# Reading a nanobody interface with a Streptomyces PRC-barrel protein

The target is a PRC-barrel domain-containing protein from Streptomyces, and the sequence shown may be just one domain of it.

Target sequence: MSDGQSPWVGDLVHDEDTRRRGIVTDVRGGAVWVLRPEWGQGQWASRRPDRLTLIMLREDLRDQV

Starting binder, a 122-residue nanobody: QVQLQESGGGLVQPGGSLRLSCAASGFTVRRNTLSWVRQAPGEGREWVSDIPAGSGRTYYADSVKGRFTIARDNVKNTLYLLMDSLKSDDTAVYYCARIVLDERTLRVIYYWGQGTQVTVSS

Backbone model:
Amino acid sequence: MSDGQSPWVGDLVHDEDTRRRGIVTDVRGGAVWVLRPEWGQGQWASRRPDRLTLIMLREDLRDQV
Amino acid sequence: QVQLQESGGGLVQPGGSLRLSCAASGFTVRRNTLSWVRQAPGEGREWVSDIPAGSGRTYYADSVKGRFTIARDNVKNTLYLLMDSLKSDDTAVYYCARIVLDERTLRVIYYWGQGTQVTVSS
């Protein structure tokens, strides 16, 4: 995982500002990260990618048997 | 058929320790992202800890950090949760899970085990 890189679509992150875990579903204009909770409905957004701590890369969540 | 089977739960006094095991079949623990999640009576599920596929990194909820350790044994194909300094608030059914992202919907899919009861009481 590269230093200084922001999370990307499909990554699971912890949003340190809201203390919520979420999957990145979109990155709008390089400025707004759209997040979905692991469970339930809804979404939220962050303009602070430095506050999004990477938990799992998208590739780590690949379905492998 | 059951793909994950938890064990090692029981009754323990506050301050005590337990080791939970999660035996996996039909997939390898090394290649899959695995998690522990717990559910107390009358409450929703609470995430406890993750261990991503192939990585040595581990993640913990604030409520258990410093007291719980997640680990895998790739030879035995088993996930563990080592629990120390147990408190009454840790009483719950503990589930292990395999976590997968559905690439079409970007939703997380959990494949749950059956759960093992941990009860911490004086």

The site on the target spans strands (including R21, I23, R36, I55 and M56), a helical stretch (R58, D60 and L61) and loops (including V9, E38, W39 and D63 to V65). Numbering is sequential along each chain and follows no antibody scheme.

Every structure and binding outcome here comes from computation, not experiment. Each variant carries a substitution in the binder and is compared with the baseline, the best design up to that point.

## L106E

Problem: Is the L106E variant predicted to bind more tightly or more loosely than the baseline?

Solution: More loosely, in the model. In CDR3, L106 rests against target V9 and T25, and its backbone hydrogen-bonds to target R36. Glutamate yields no reliable binding pose, possibly because a charge suits this largely nonpolar patch poorly. Leucine stays.

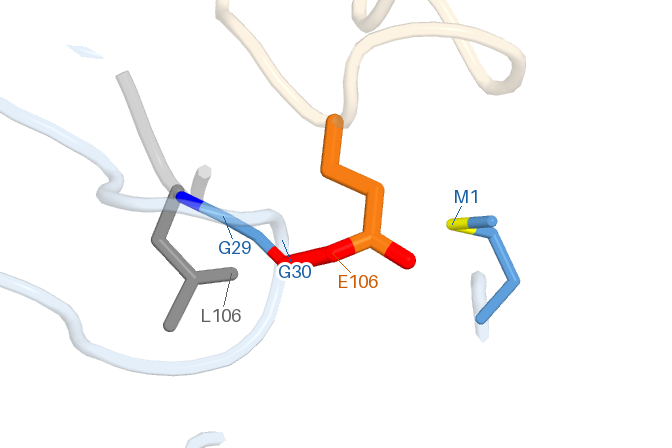
L106E near target M1, G29 and G30, with the old binder laid onto the new pose, the old side chain gray, the new one orange and target residues blue. Here and below, any dashes link polar atoms that lie close in one sampled model; the text goes by what most predictions agree on, which may be fewer bonds.

## L101H

Problem: Is L101H expected to increase affinity for the target?

Solution: No; a decrease is expected. CDR3 residue L101 nestles among target G10, I23 and L61 and shares a backbone-to-backbone hydrogen bond with that leucine. The histidine variant cannot be placed with confidence, suggesting that a polar ring is a poor substitute in these hydrophobic surroundings. L101 is kept.

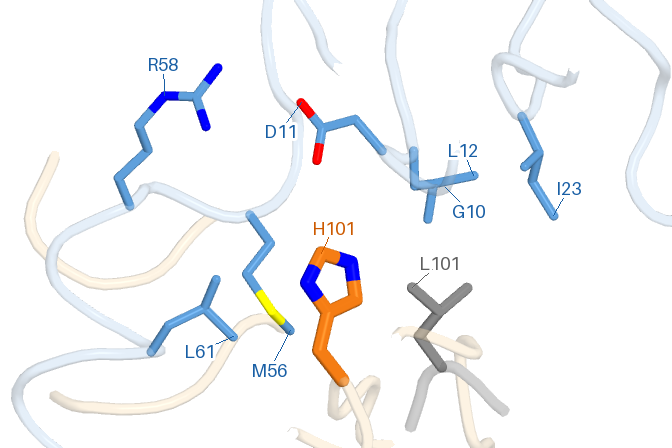
L101H among target residues including G10, I23, R58 and L61.

## Y59A

Problem: Is Y59A predicted to damage the interface?

Solution: No, binding is expected to hold. In CDR2, Y59 lies against target I55 and hydrogen-bonds to its backbone. Alanine makes no steady contact, and binder W112 also loses touch with target W39, so these interactions appear dispensable here. With nothing gained, the baseline keeps tyrosine.

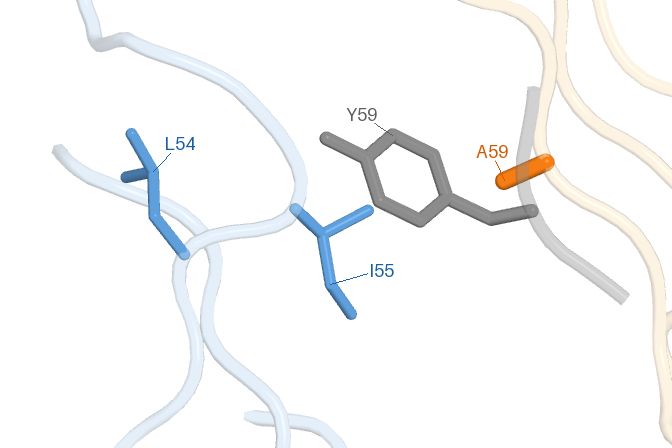
Y59A beside target L54 and I55.

## R31K

Problem: Is predicted binding worse or better with R31K?

Solution: Neither; the prediction is about the same. R31 in CDR1 only grazes target Q64, while lysine settles against it. Both side chains are long and positively charged, which may make them interchangeable at this edge of the site. Arginine stays.

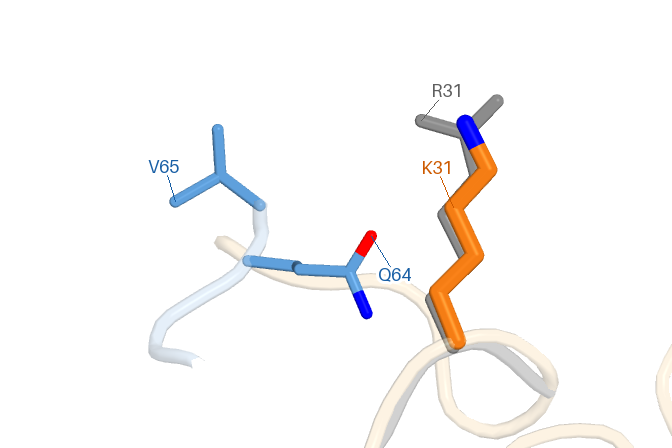
R31K beside target Q64 and V65.

## Y110F

Problem: Does the Y110F variant bind more tightly or more loosely than the baseline in the model?

Solution: It is predicted to bind more tightly. Y110 in CDR3 hydrogen-bonds to target E38 and leans on target W39. Phenylalanine gives up the hydrogen bond but keeps the aromatic contact. Binder R107 gains a hydrogen bond to the backbone of target G40 and binder V108 reaches target E38, while binder W112 leaves target W39. Removing the hydroxyl may let the loop settle more comfortably. Y110F joins the baseline.

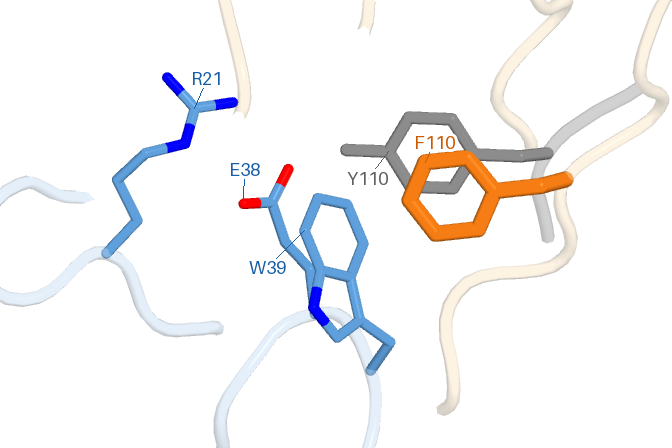
Y110F with target R21, E38 and W39.

## R31D

Problem: Is R31D expected to raise affinity?

Solution: No; a large decrease is expected. Binder R31 merely brushes target Q64, yet aspartate leaves no trustworthy pose, so the contacts do not explain the drop. Since lysine is tolerated, charge is a plausible cause: aspartate may be repelled by the target segment carrying D60 and D63. The baseline is unchanged.

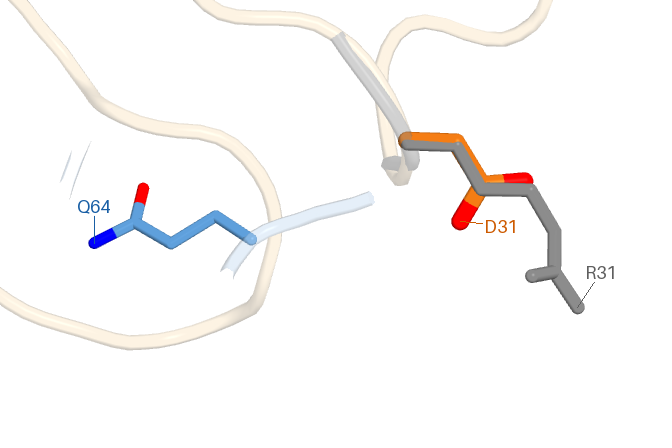
R31D near target Q64, with the old binder laid onto the new pose.

## V108L

Problem: Does V108L harm the modelled interface?

Solution: No, it is predicted to benefit binding. V108 in CDR3 touches target I23 and E38. The longer leucine keeps both and reaches target L61, probably filling hydrophobic space that valine leaves open. Binder L101 also gains contact with target R58, and binder L106 with target V9. V108L is carried forward.

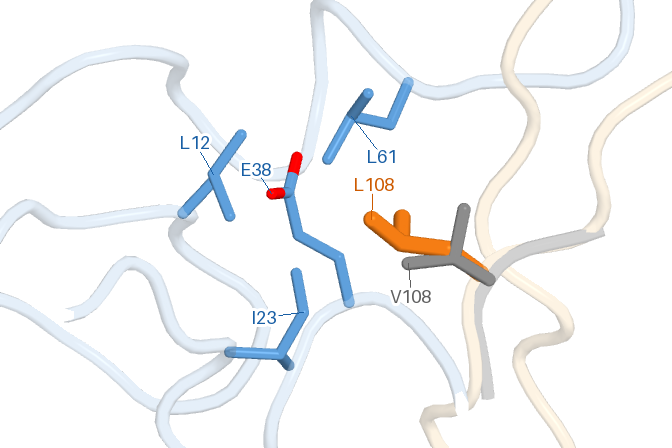
V108L among target L12, I23, E38 and L61.

## F110N

Problem: Is computed binding worse or better with F110N?

Solution: Far worse, by prediction. In the baseline, binder F110 lies against target E38 and W39, whereas asparagine hardly reaches the tryptophan. Binder R45 also loses target W39, and binder I99 loses target L61. As tyrosine and phenylalanine both cover the target tryptophan, a broad ring seems to supply something a small amide cannot. F110 stays.

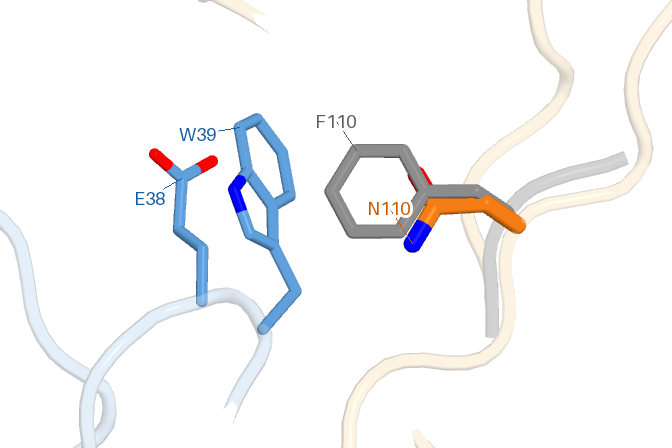
F110N beside target E38 and W39.

## G26L

Problem: Is the G26L variant expected to hold the target more tightly or more loosely?

Solution: Neither; it is predicted to bind about as well. Glycine and leucine at this CDR1 position both just skim target V65. The added hydrophobic bulk apparently finds no surface to cover, and glycine is retained.

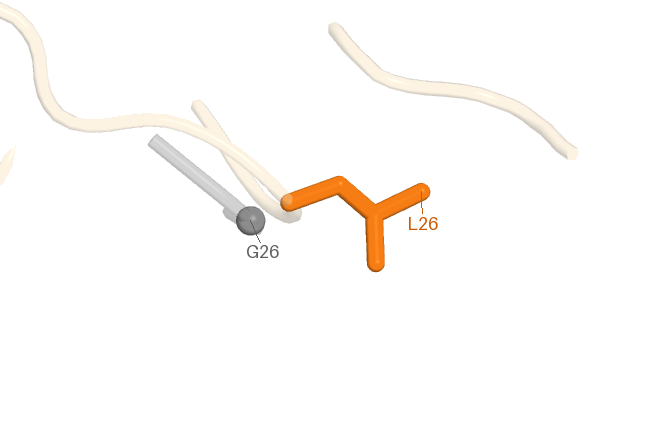
G26L, with no target residue close enough to be drawn.

## T33S

Problem: Is T33S expected to increase affinity?

Solution: Yes, an increase is expected. T33 in CDR1 contacts target M56 and L61 and hydrogen-bonds to the backbone of target D60. Serine keeps the hydrogen bond and the methionine contact but no longer touches the leucine. The contacts alone do not explain the gain, though removing a methyl group might ease crowding. T33S enters the baseline.

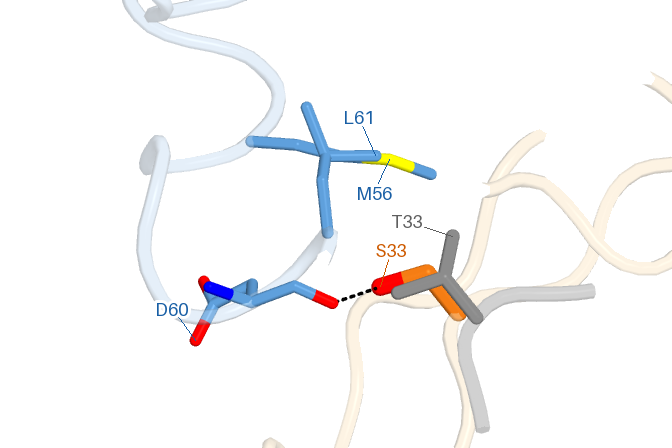
T33S with target M56, D60 and L61.

## T105G

Problem: Is T105G predicted to damage the interface?

Solution: Yes, binding is expected to suffer greatly. The backbone of T105 in CDR3 hydrogen-bonds to target R36; glycine has only glancing contact with target V9, G10, I23 and V24. Binder E103 loses its salt bridge to target R58, and binder L106 loses both its contact with target V9 and its backbone bond to target R36. Glycine's flexibility may unsettle this whole stretch of loop. Threonine stays.

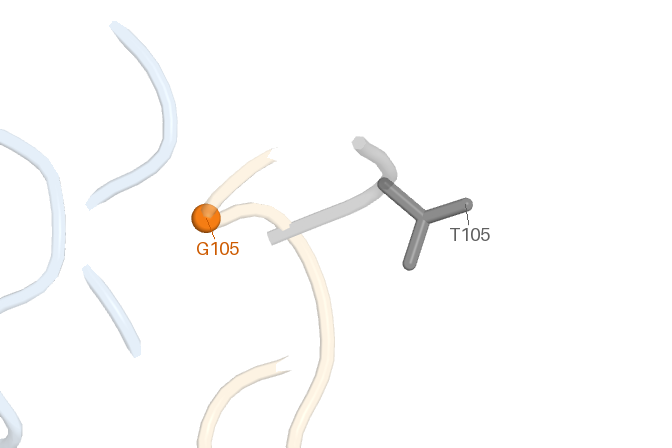
T105G, with the old binder laid onto the new pose and no target residue close enough to be drawn.

## P52F

Problem: Is modelled binding worse or better with P52F?

Solution: Much worse, in the model. P52 in CDR2 sits against target M56. Phenylalanine keeps that contact and adds target I55, which binder D50 no longer touches. The ring is probably too bulky for the space, even though it reaches more of the target. The substitution is not kept.

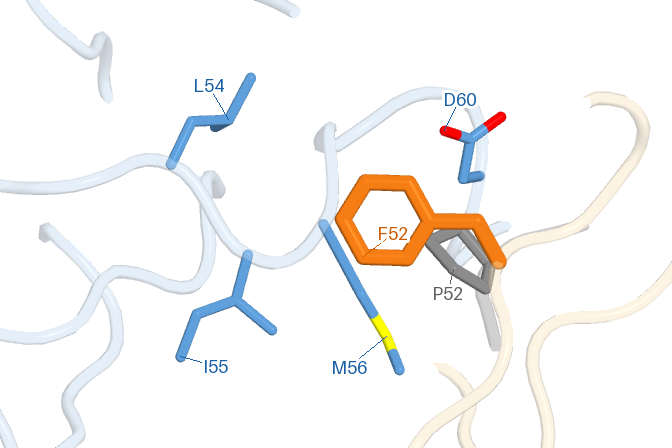
P52F with target L54, I55, M56 and D60.

## E103D

Problem: Is the E103D variant predicted to bind more tightly or more loosely than the baseline?

Solution: Neither; computed binding is about equal. Either acid at this CDR3 position forms a salt bridge with target R58, whose long, flexible side chain can presumably accommodate a shorter partner. Glutamate remains.

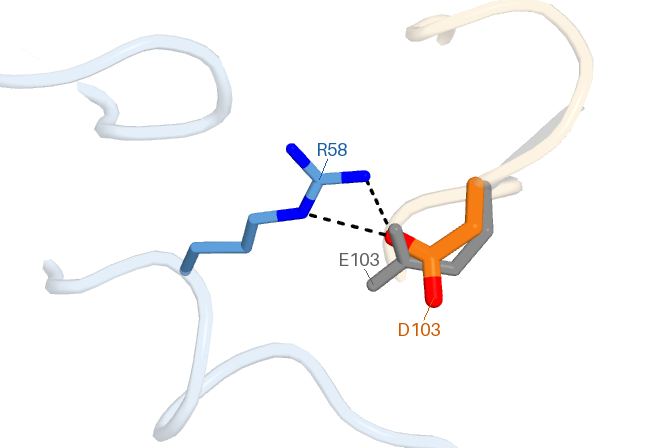
E103D beside target R58.

## P52S

Problem: Is P52S expected to improve affinity?

Solution: No; little change is expected. Binder P52 presses on target M56, while serine only brushes target M56 and D60. A small residue seems to be tolerated where phenylalanine is not, even with lighter contact. The baseline stands.

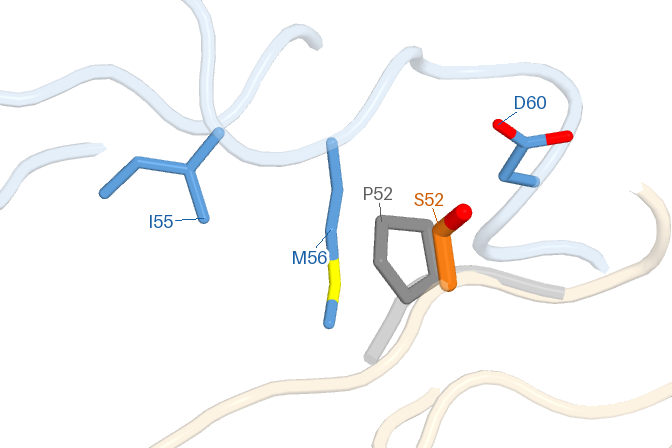
P52S with target I55, M56 and D60.

## P52V

Problem: Does P52V weaken the modelled interface?

Solution: No, binding is predicted to benefit. Valine keeps proline's contact with target M56 and adds target D60. Binder Y59 gains a hydrogen bond to the backbone of target I55 and binder I99 meets target M56, although binder D50 and A53 lose target I55 and D60, respectively. Valine may fill the space better than proline or serine without the crowding of phenylalanine. P52V is carried forward.

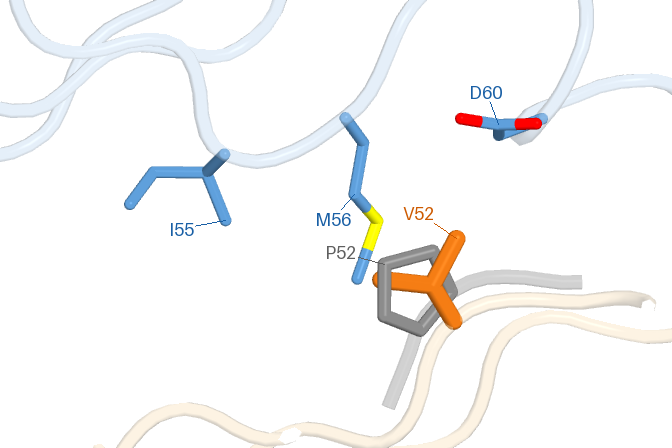
P52V with target I55, M56 and D60.

## I99W

Problem: Is predicted binding worse or better with I99W?

Solution: The prediction is far worse. I99 in CDR3 fits against target M56 and L61. Tryptophan contacts target L12 and E38 instead, and binder V2 loses target V65. The large indole probably cannot fit where isoleucine does, so a well-matched hydrophobic contact is given up. I99 stays.

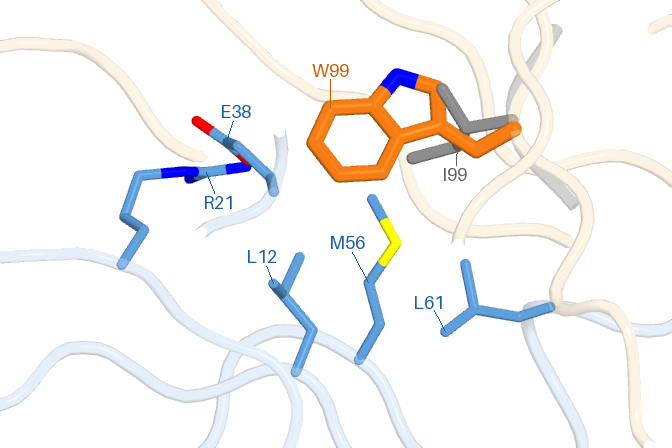
I99W among target L12, R21, E38, M56 and L61.

## V100H

Problem: Is the V100H variant expected to bind more tightly or more loosely?

Solution: More loosely, by prediction. Valine and histidine at this CDR3 position both lie against target D63, though the variant loses the contact between binder V2 and target V65. The local contacts offer little explanation; branched valine may better support the loop's shape. It is retained.

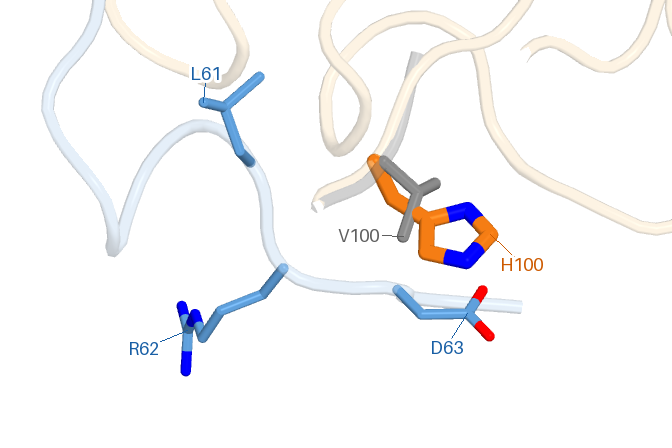
V100H with target L61, R62 and D63.

## E103D

Problem: With V52 now in the baseline, is E103D expected to increase affinity?

Solution: No; essentially no change is expected. Aspartate again preserves the salt bridge to target R58, suggesting that side-chain length matters little here. The baseline keeps E103.

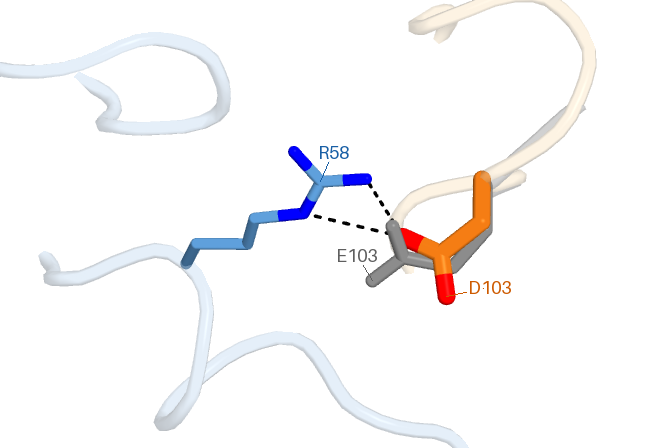
E103D next to target R58.

## What the predictions favor

The best design combines T33S, P52V, V108L and Y110F. It has a confidently modelled interface and is predicted to bind far better than the starting nanobody.

Its sequence: QVQLQESGGGLVQPGGSLRLSCAASGFTVRRNSLSWVRQAPGEGREWVSDIVAGSGRTYYADSVKGRFTIARDNVKNTLYLLMDSLKSDDTAVYYCARIVLDERTLRLIFYWGQGTQVTVSS

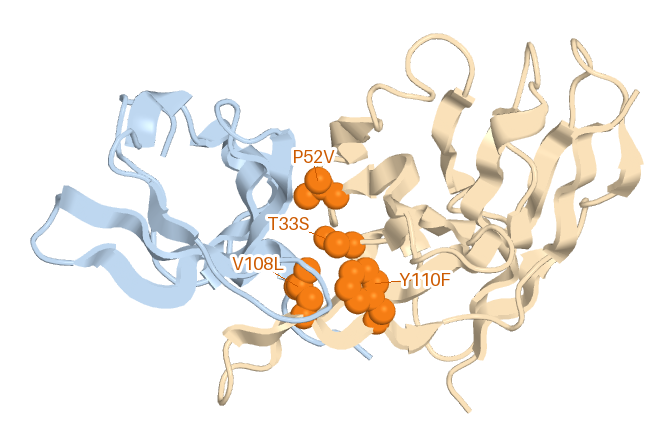
The whole final complex, with the target pale blue, the binder pale orange and side chains that differ from the start as orange spheres.

CDR3 carries much of the interface. The predictions favor aliphatic side chains at binder I99, L101, L106 and L108, which together cover target V9, I23, M56 and L61. They also favor an aromatic ring at binder position 110 against target W39, with phenylalanine ahead of tyrosine.

Polar contacts surround this hydrophobic center. The backbones of binder T105 and L106 hydrogen-bond to target R36, and either acid at binder position 103 pairs with target R58. Binder D50 and R98 form modelled salt bridges with target R21 and D63, respectively, though no variant tests them. Beside target M56 and D60, compact binder residues do best: serine at 33 and valine at 52. Binder positions 26 and 59 tolerate the substitutions tried.

The predictions argue against large rings at binder positions 52 and 99, histidine at 100 or 101, negative charge at 31 or 106, glycine at 105 and a small polar residue at 110. Overall, they favor side chains sized to the space available, on a CDR3 loop that keeps its backbone contacts.